Mutating a minibinder against the ribosomal silencing factor RsfS

RsfS is a bacterial protein that keeps the large and small ribosomal subunits from joining. The site considered here spans part of its beta sheet, the neighboring loops and a helical stretch near the C-terminus, with aromatic side chains and methionines lying among charged residues.

The target sequence is: MSKADLLKAATSLKDLIVTTLDDNKAENIEVLDLKENDYIADFMVIASGRSSRQVVALADKLIEKINQEGIKSVRKEGFQTGDWVVLDAGDVIVHIFKPEVREFYNIEKMWGDFAQMSASSQQTVTP

The starting binder, 67 residues long, is: MKDKELQKKFEKNLKKLEKKYEDSIKILEELADDDDDDYYYSLKSRLDPMKYIIKIAKKVLNKLKNQ

Predicted structure:
Amino acid sequence: MSKADLLKAATSLKDLIVTTLDDNKAENIEVLDLKENDYIADFMVIASGRSSRQVVALADKLIEKINQEGIKSVRKEGFQTGDWVVLDAGDVIVHIFKPEVREFYNIEKMWGDFAQMSASSQQTVTP
Amino acid sequence: MKDKELQKKFEKNLKKLEKKYEDSIKILEELADDDDDDYYYSLKSRLDPMKYIIKIAKKVLNKLKNQ
Repeated sequence: MSKADLLKAATSLKDLIVTTLDDNKAENIEVLDLKENDYIADFMVIASGRSSRQVVALADKLIEKINQEGIKSVRKEGFQTGDWVVLDAGDVIVHIFKPEVREFYNIEKMWGDFAQMSASSQQTVTP
Repeated sequence: MKDKELQKKFEKNLKKLEKKYEDSIKILEELADDDDDDYYYSLKSRLDPMKYIIKIAKKVLNKLKNQ
């Protein structure tokens, strides 16, 4: 399998995840492109559900779709209450939050700086 | 991108998340055995996602420092 094929597979998985979230009424879907570093997933997807029940339902639907693509080893955290669910499908890491929990932890700032420096900074002096 | 500036910002944000984890542990210790409310279980349930993301972020930070 070529590197181009591997990247195409990661992009297809990311697109499947985003489409699934959108079809199931997830809110404020954000995609972070992390491909410039080889240390973690190629993409991070962050979205909100309006309630703990919707957060879990979104996560369950995602696992179903990811499994249908042949990816059976998905790391899962946070399913019991649905405040914050993490799914790690290897090429893509997904976060689904209740909105207030999302704002409190603000993990997209940490990872967003990693992916998209220009969005956060007009105060930085460039050498 | 500027790797040193990225490293500094990433480390700052990771430390903020680590502090939230430690504060959550302290709050849960204060509430244990005294309260059976939804806040306790809500906060406790966030520990595992938080711990996992901190673990991943530390791996990334270590690799950035070793470049």

Binder helix 1 lies against the target's helical stretch, from F104 to M117. Helix 2 runs from the loop bearing target T81 and D83, across the sheet, to target W111 and Y39. All structures and binding changes here are computed rather than measured, reflecting how a structure prediction model rates each interface. Each mutant is made from the best design so far, the incumbent, and compared with it.

The first mutation, K26I, replaces a helix 1 lysine that has no lasting contact with the target. The mutant ranks about level with the starting design, which remains the incumbent. Isoleucine finds no partner either, so the loss of charge probably occurs too far from the interface to matter.

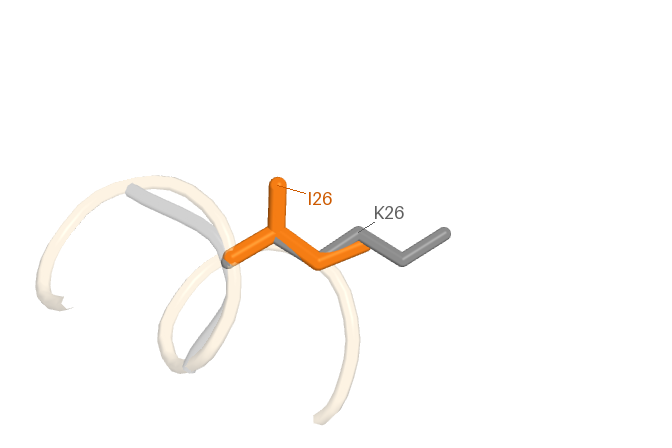
Binder K26I has no target residue near enough to draw; in the close-ups, old side chains are gray, new ones orange and target residues blue. These views use one predicted model apiece and draw its polar contacts as dashes; the text counts only contacts that most of the models share.

I53T alters a helix 2 residue that rests on V86 and H95 in the target's sheet. This mutant is predicted to bind better and becomes the incumbent. Threonine sits against target W84 instead, while binder Y52 trades its contact with target E77 for one with I93. Threonine is branched like isoleucine but smaller and more polar, and it may let the helix settle more comfortably on the sheet.

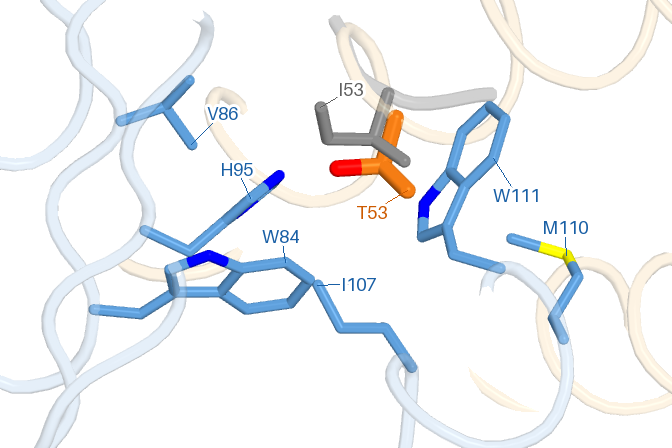
Binder I53T with target W84, V86, H95, I107, M110 and W111.

M50Y puts an aromatic ring in place of the helix 2 methionine lying against target W84 and Y105. It ranks far lower. Tyrosine reaches the same residues, but the hydrogen bonds from binder S42 to target D83 and from binder S45 to target T81 disappear. A rigid ring may displace this part of the helix where a flexible methionine can adapt.

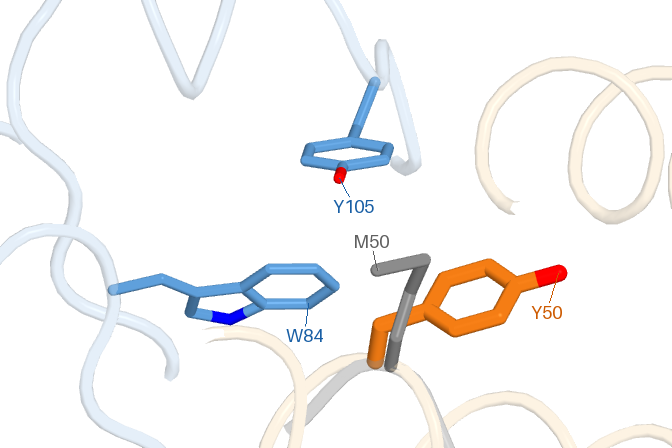
Binder M50Y beside target W84 and Y105.

T53Y returns to position 53, where the incumbent's threonine touches target W84. The mutation is predicted to weaken binding greatly. Yet tyrosine reaches target W84, H95, I107 and M110, and hydrogen bonds to W111 and the backbone of I107. Meanwhile binder F10 loses target F114, and binder A57 loses target M110. Taken with isoleucine and threonine, this suggests that position 53 suits a small residue, and that a large one gains local contacts at the expense of the wider fit.

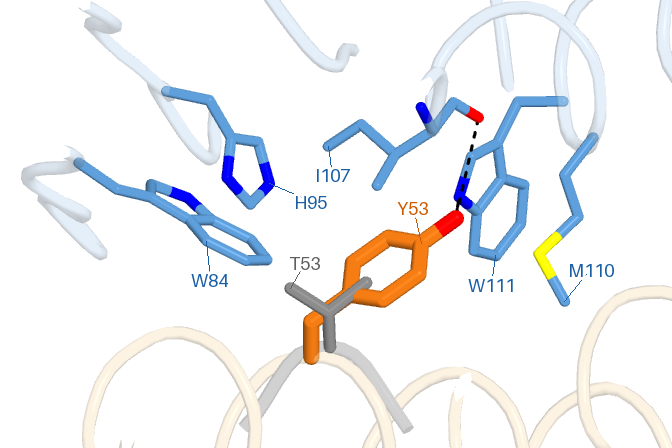
Binder T53Y among target W84, H95, I107, M110 and W111.

Near the start of helix 1, D3T changes an aspartate that only grazes target M117 and S120. It is predicted to be tolerated, with no gain, and is not kept. Threonine makes no persistent contact, which suggests that little depends on this glancing touch.

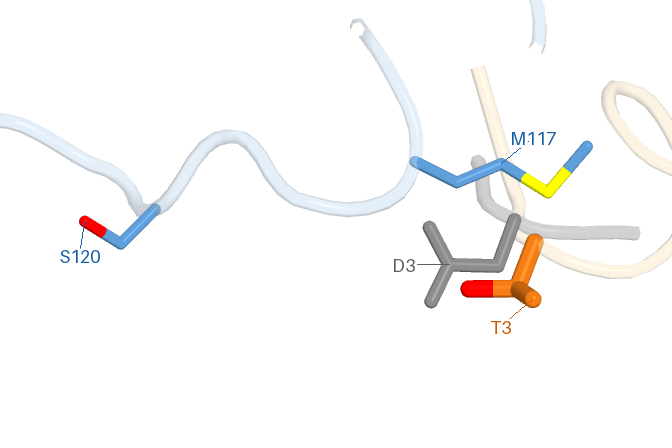
Binder D3T near target M117 and S120.

P49L replaces a proline within helix 2 that nestles against target E77, G78, W84 and V86. The mutant comes out far behind in the prediction. Leucine keeps the other contacts but loses G78, and binder K20 parts from target Y105. Although leucine usually suits a helix better, proline's compact ring may allow a closer approach to the target's glycine, or its effect on the backbone may shape the helix to the surface.

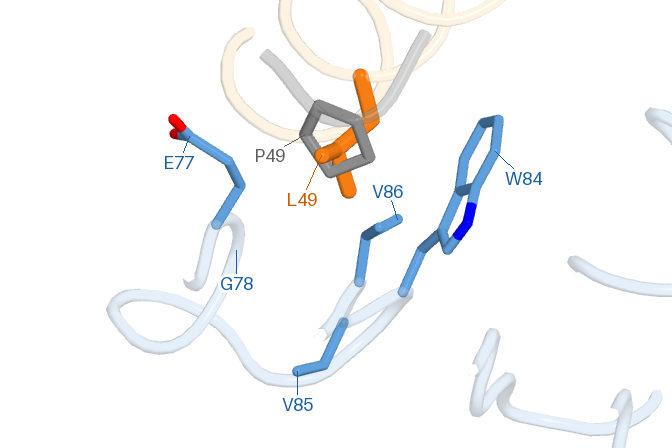
Binder P49L with target E77, G78, W84, V85 and V86.

N13S shortens a helix 1 asparagine that touches target M110 and hydrogen bonds to target D113. The mutation is predicted to be advantageous, and the incumbent now carries both I53T and N13S. Serine keeps the M110 contact without that hydrogen bond, while at the end of the binder L64 meets target Y39 and Q67 hydrogen bonds to it. The smaller side chain may let the whole binder seat itself better.

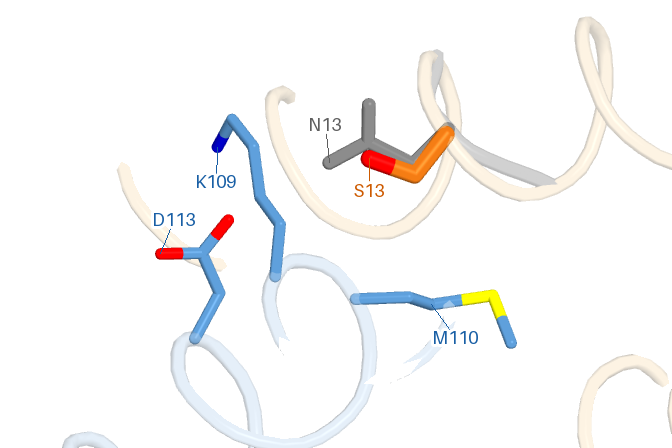
Binder N13S with target K109, M110 and D113.

F10E substitutes glutamate for the helix 1 phenylalanine lodged among target M110, W111 and F114. It ranks far lower, and the prediction cannot place the binder with confidence, so no new contacts can be trusted. The likely cause is that a hydrophobic anchor has become a charge, which is costly to bury among nonpolar side chains.

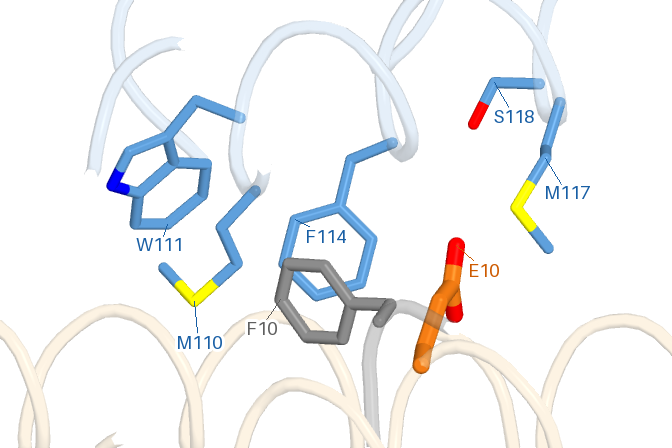
Binder F10E with target M110, W111, F114, M117 and S118.

At the binder's C-terminus, Q67E changes a glutamine that hydrogen bonds to target Y39. The mutant is predicted to bind worse. Glutamate still makes that hydrogen bond, so the contacts do not explain the result.

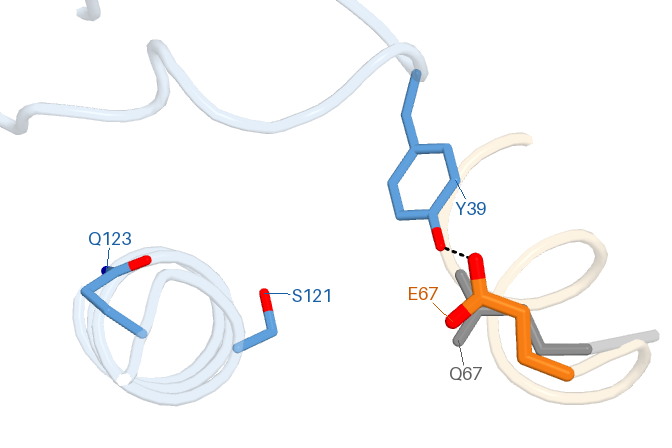
Binder Q67E near target Y39, S121 and Q123.

M1P alters the binder's first residue, which has no regular partner on the target. Predicted binding is essentially unchanged, and the incumbent stays. Proline also remains clear of the target, and its backbone restrictions probably matter little ahead of the helix.

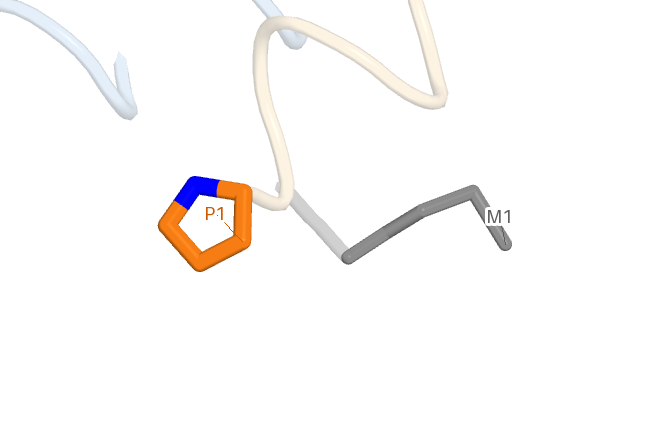
Binder M1P, with the old binder laid onto the new pose and no target residue close enough to draw.

F10L exchanges the phenylalanine against target M110, W111 and F114 for a smaller hydrophobic residue. It comes out behind in the prediction. Leucine retains M110 and W111 but not F114, and amid other shifts binder K20 loses its hydrogen bond to the backbone of target F104. The setback is milder than with glutamate, suggesting that hydrophobicity meets part of this position's needs and the broad aromatic ring supplies more.

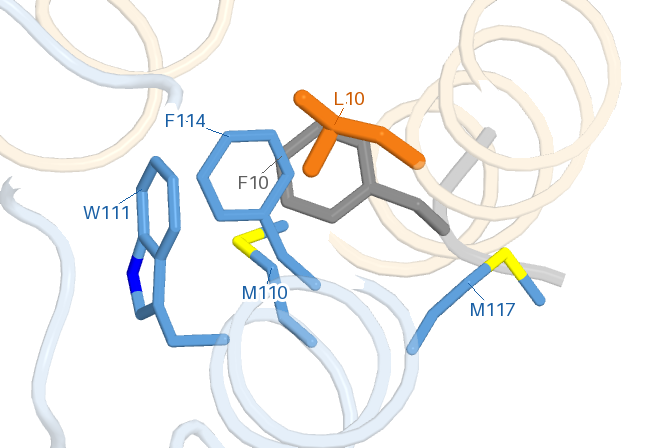
Binder F10L with target M110, W111, F114 and M117.

Late in helix 2, V60W enlarges a valine surrounded by target Y39, I40, W111 and F114. The mutation is predicted to be damaging. Tryptophan extends to target L34 and N37 but gives up I40, while binder I56 loses target W111 and binder A57 loses target M110. As with T53Y, extra bulk appears to lift other residues off the surface.

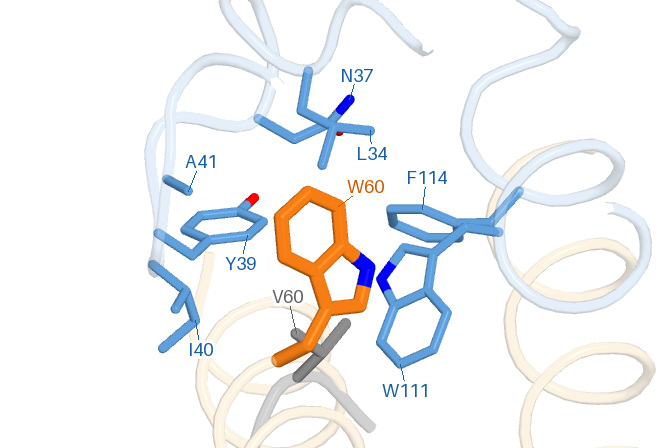
Binder V60W among target L34, N37, Y39, I40, A41, W111 and F114.

K9E reverses the charge of a helix 1 lysine that leans on target D113. The mutant ranks about the same and is not carried forward. Glutamate forms a salt bridge with target K109 but also lies near the negative D113, so attraction and repulsion may cancel.

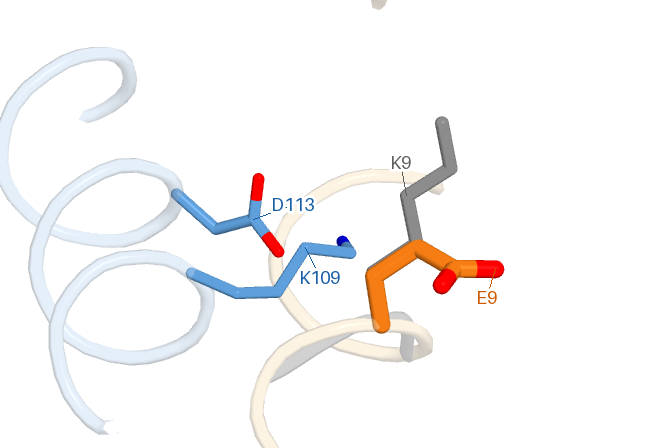
Binder K9E with target K109 and D113.

Y41N removes a helix 2 aromatic ring that just brushes target T81. The change is predicted to be neutral, leaving the incumbent in place. Asparagine is just as marginal a neighbor of T81, so the ring probably adds little to the interface despite its size.

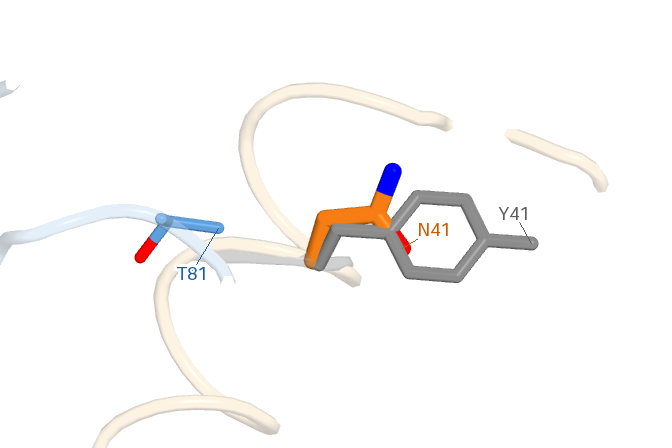
Binder Y41N near target T81.

D48E lengthens a helix 2 aspartate that lies against the similarly charged target E77. The mutant comes out level in the prediction and is set aside. Glutamate preserves both the contact and the likely repulsion, leaving open what removing the charge would do.

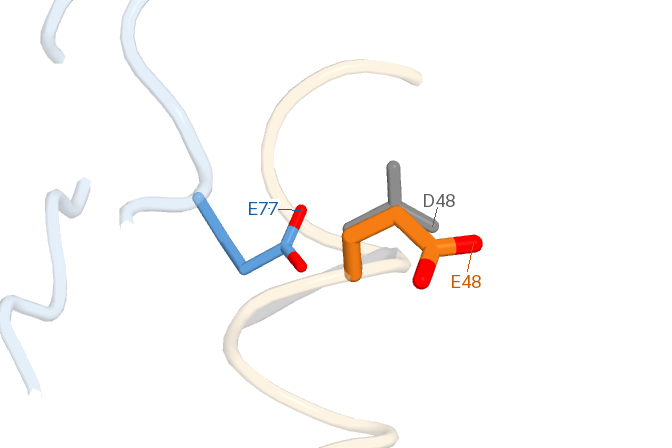
Binder D48E beside target E77.

R46Q replaces a helix 2 arginine that forms a salt bridge with target D83 and lies along target V101 and Y105. It is predicted to be tolerated, though it does not displace the incumbent. Glutamine touches Y105 and hydrogen bonds to it, and binder L17 also reaches that tyrosine. These gains may offset the lost salt bridge, or the bridge may contribute little in the first place.

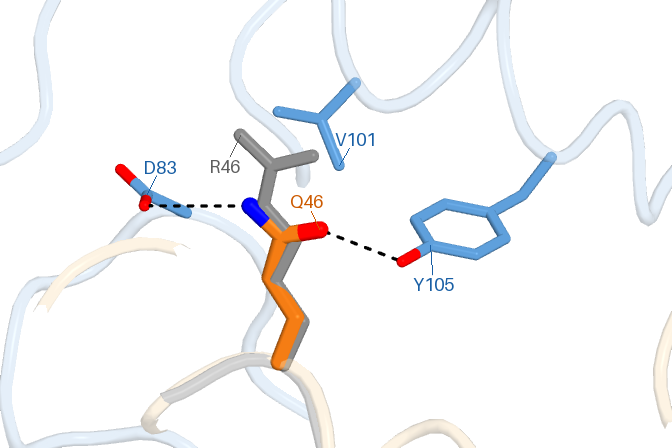
Binder R46Q with target D83, V101 and Y105.

S13D places a charge where the incumbent's serine touches target M110. The mutant ranks lower. Aspartate keeps M110 and forms a salt bridge with target K109, but it sits close to target D113, and binder T53 loses target W84. Repulsion may contribute, but since neutral asparagine also ranks below serine, a preference for small size could explain both results.

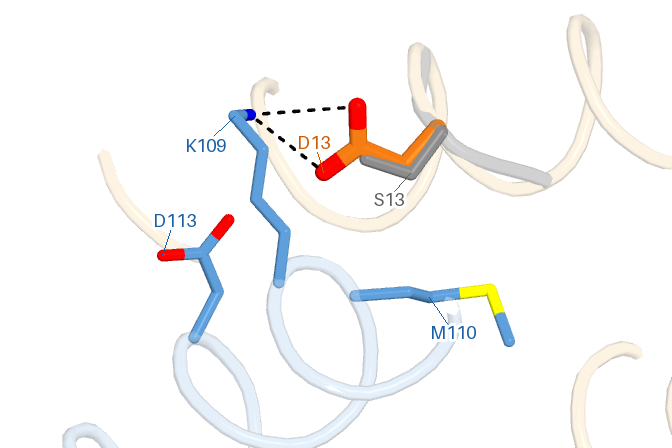
Binder S13D with target K109, M110 and D113.

A57M extends a helix 2 alanine that faces target M110 and W111. This mutant is predicted to bind far worse. Methionine reaches no additional partner, while in helix 1, binder D3 loses target M117 and binder L6 moves from target D113 and Q116 to F114. Alanine's methyl group probably fills the available space, so a longer side chain forces the binder to shift.

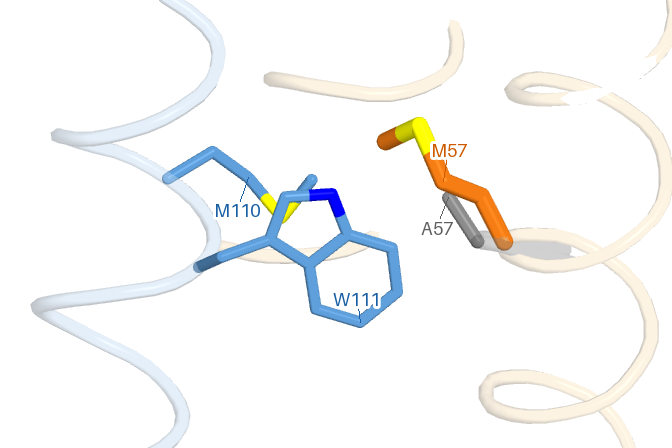
Binder A57M beside target M110 and W111.

Q7M changes a helix 1 glutamine at the very edge of contact with target M117. The prediction shows no appreciable difference, and the incumbent stands. Methionine likewise only skims M117, apparently too lightly for its greater hydrophobicity to count.

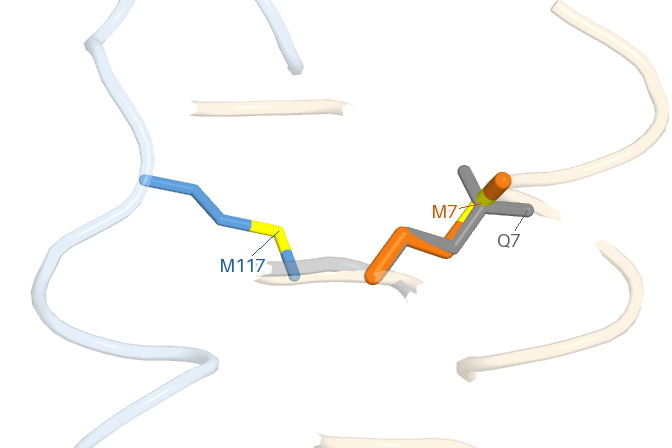
Binder Q7M near target M117.

The best design overall carries I53T and N13S. It ranks far higher than the starting binder, and its interface is predicted with confidence.

Its sequence is: MKDKELQKKFEKSLKKLEKKYEDSIKILEELADDDDDDYYYSLKSRLDPMKYTIKIAKKVLNKLKNQ

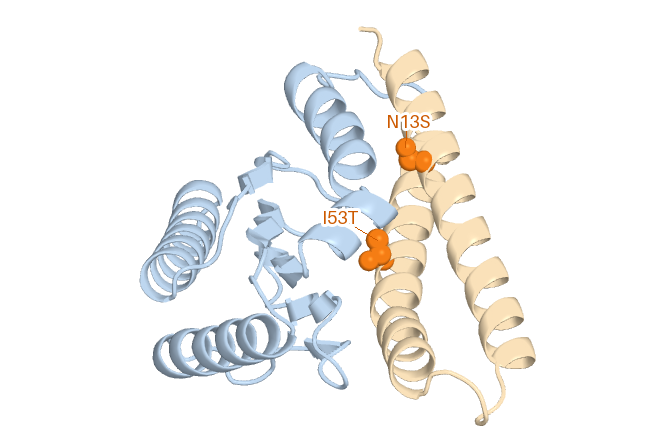
The whole final complex, with the target pale blue, the binder pale orange and the side chains changed by I53T and N13S as orange spheres.

Against RsfS, the predictions favor a close hydrophobic fit around target M110, W111 and F114, continuing across W84 and Y105. On the binder, they prefer phenylalanine at position 10, proline at 49, flexible methionine at 50 and a modest hydrophobic residue such as valine at 60. Between these they favor small side chains: serine at 13, threonine at 53 and alanine at 57. Both predicted gains come from making an interface residue smaller, though that does not extend to the aromatic anchor at 10.

Around this core, the modelled interface retains hydrogen bonds from binder K20, S42, S45 and Y52, whose individual worth is untested. Binder position 46 accepts arginine or glutamine, position 67 prefers glutamine to glutamate, and the substitutions tried at 1, 3, 7, 9, 26, 41 and 48 make little difference. The predictions argue against added bulk at 49, 50, 53, 57 and 60, and against acidic residues at 10 and 13. A new hydrogen bond or salt bridge is not enough to improve predicted binding, so each should be weighed against what the rest of the interface gives up.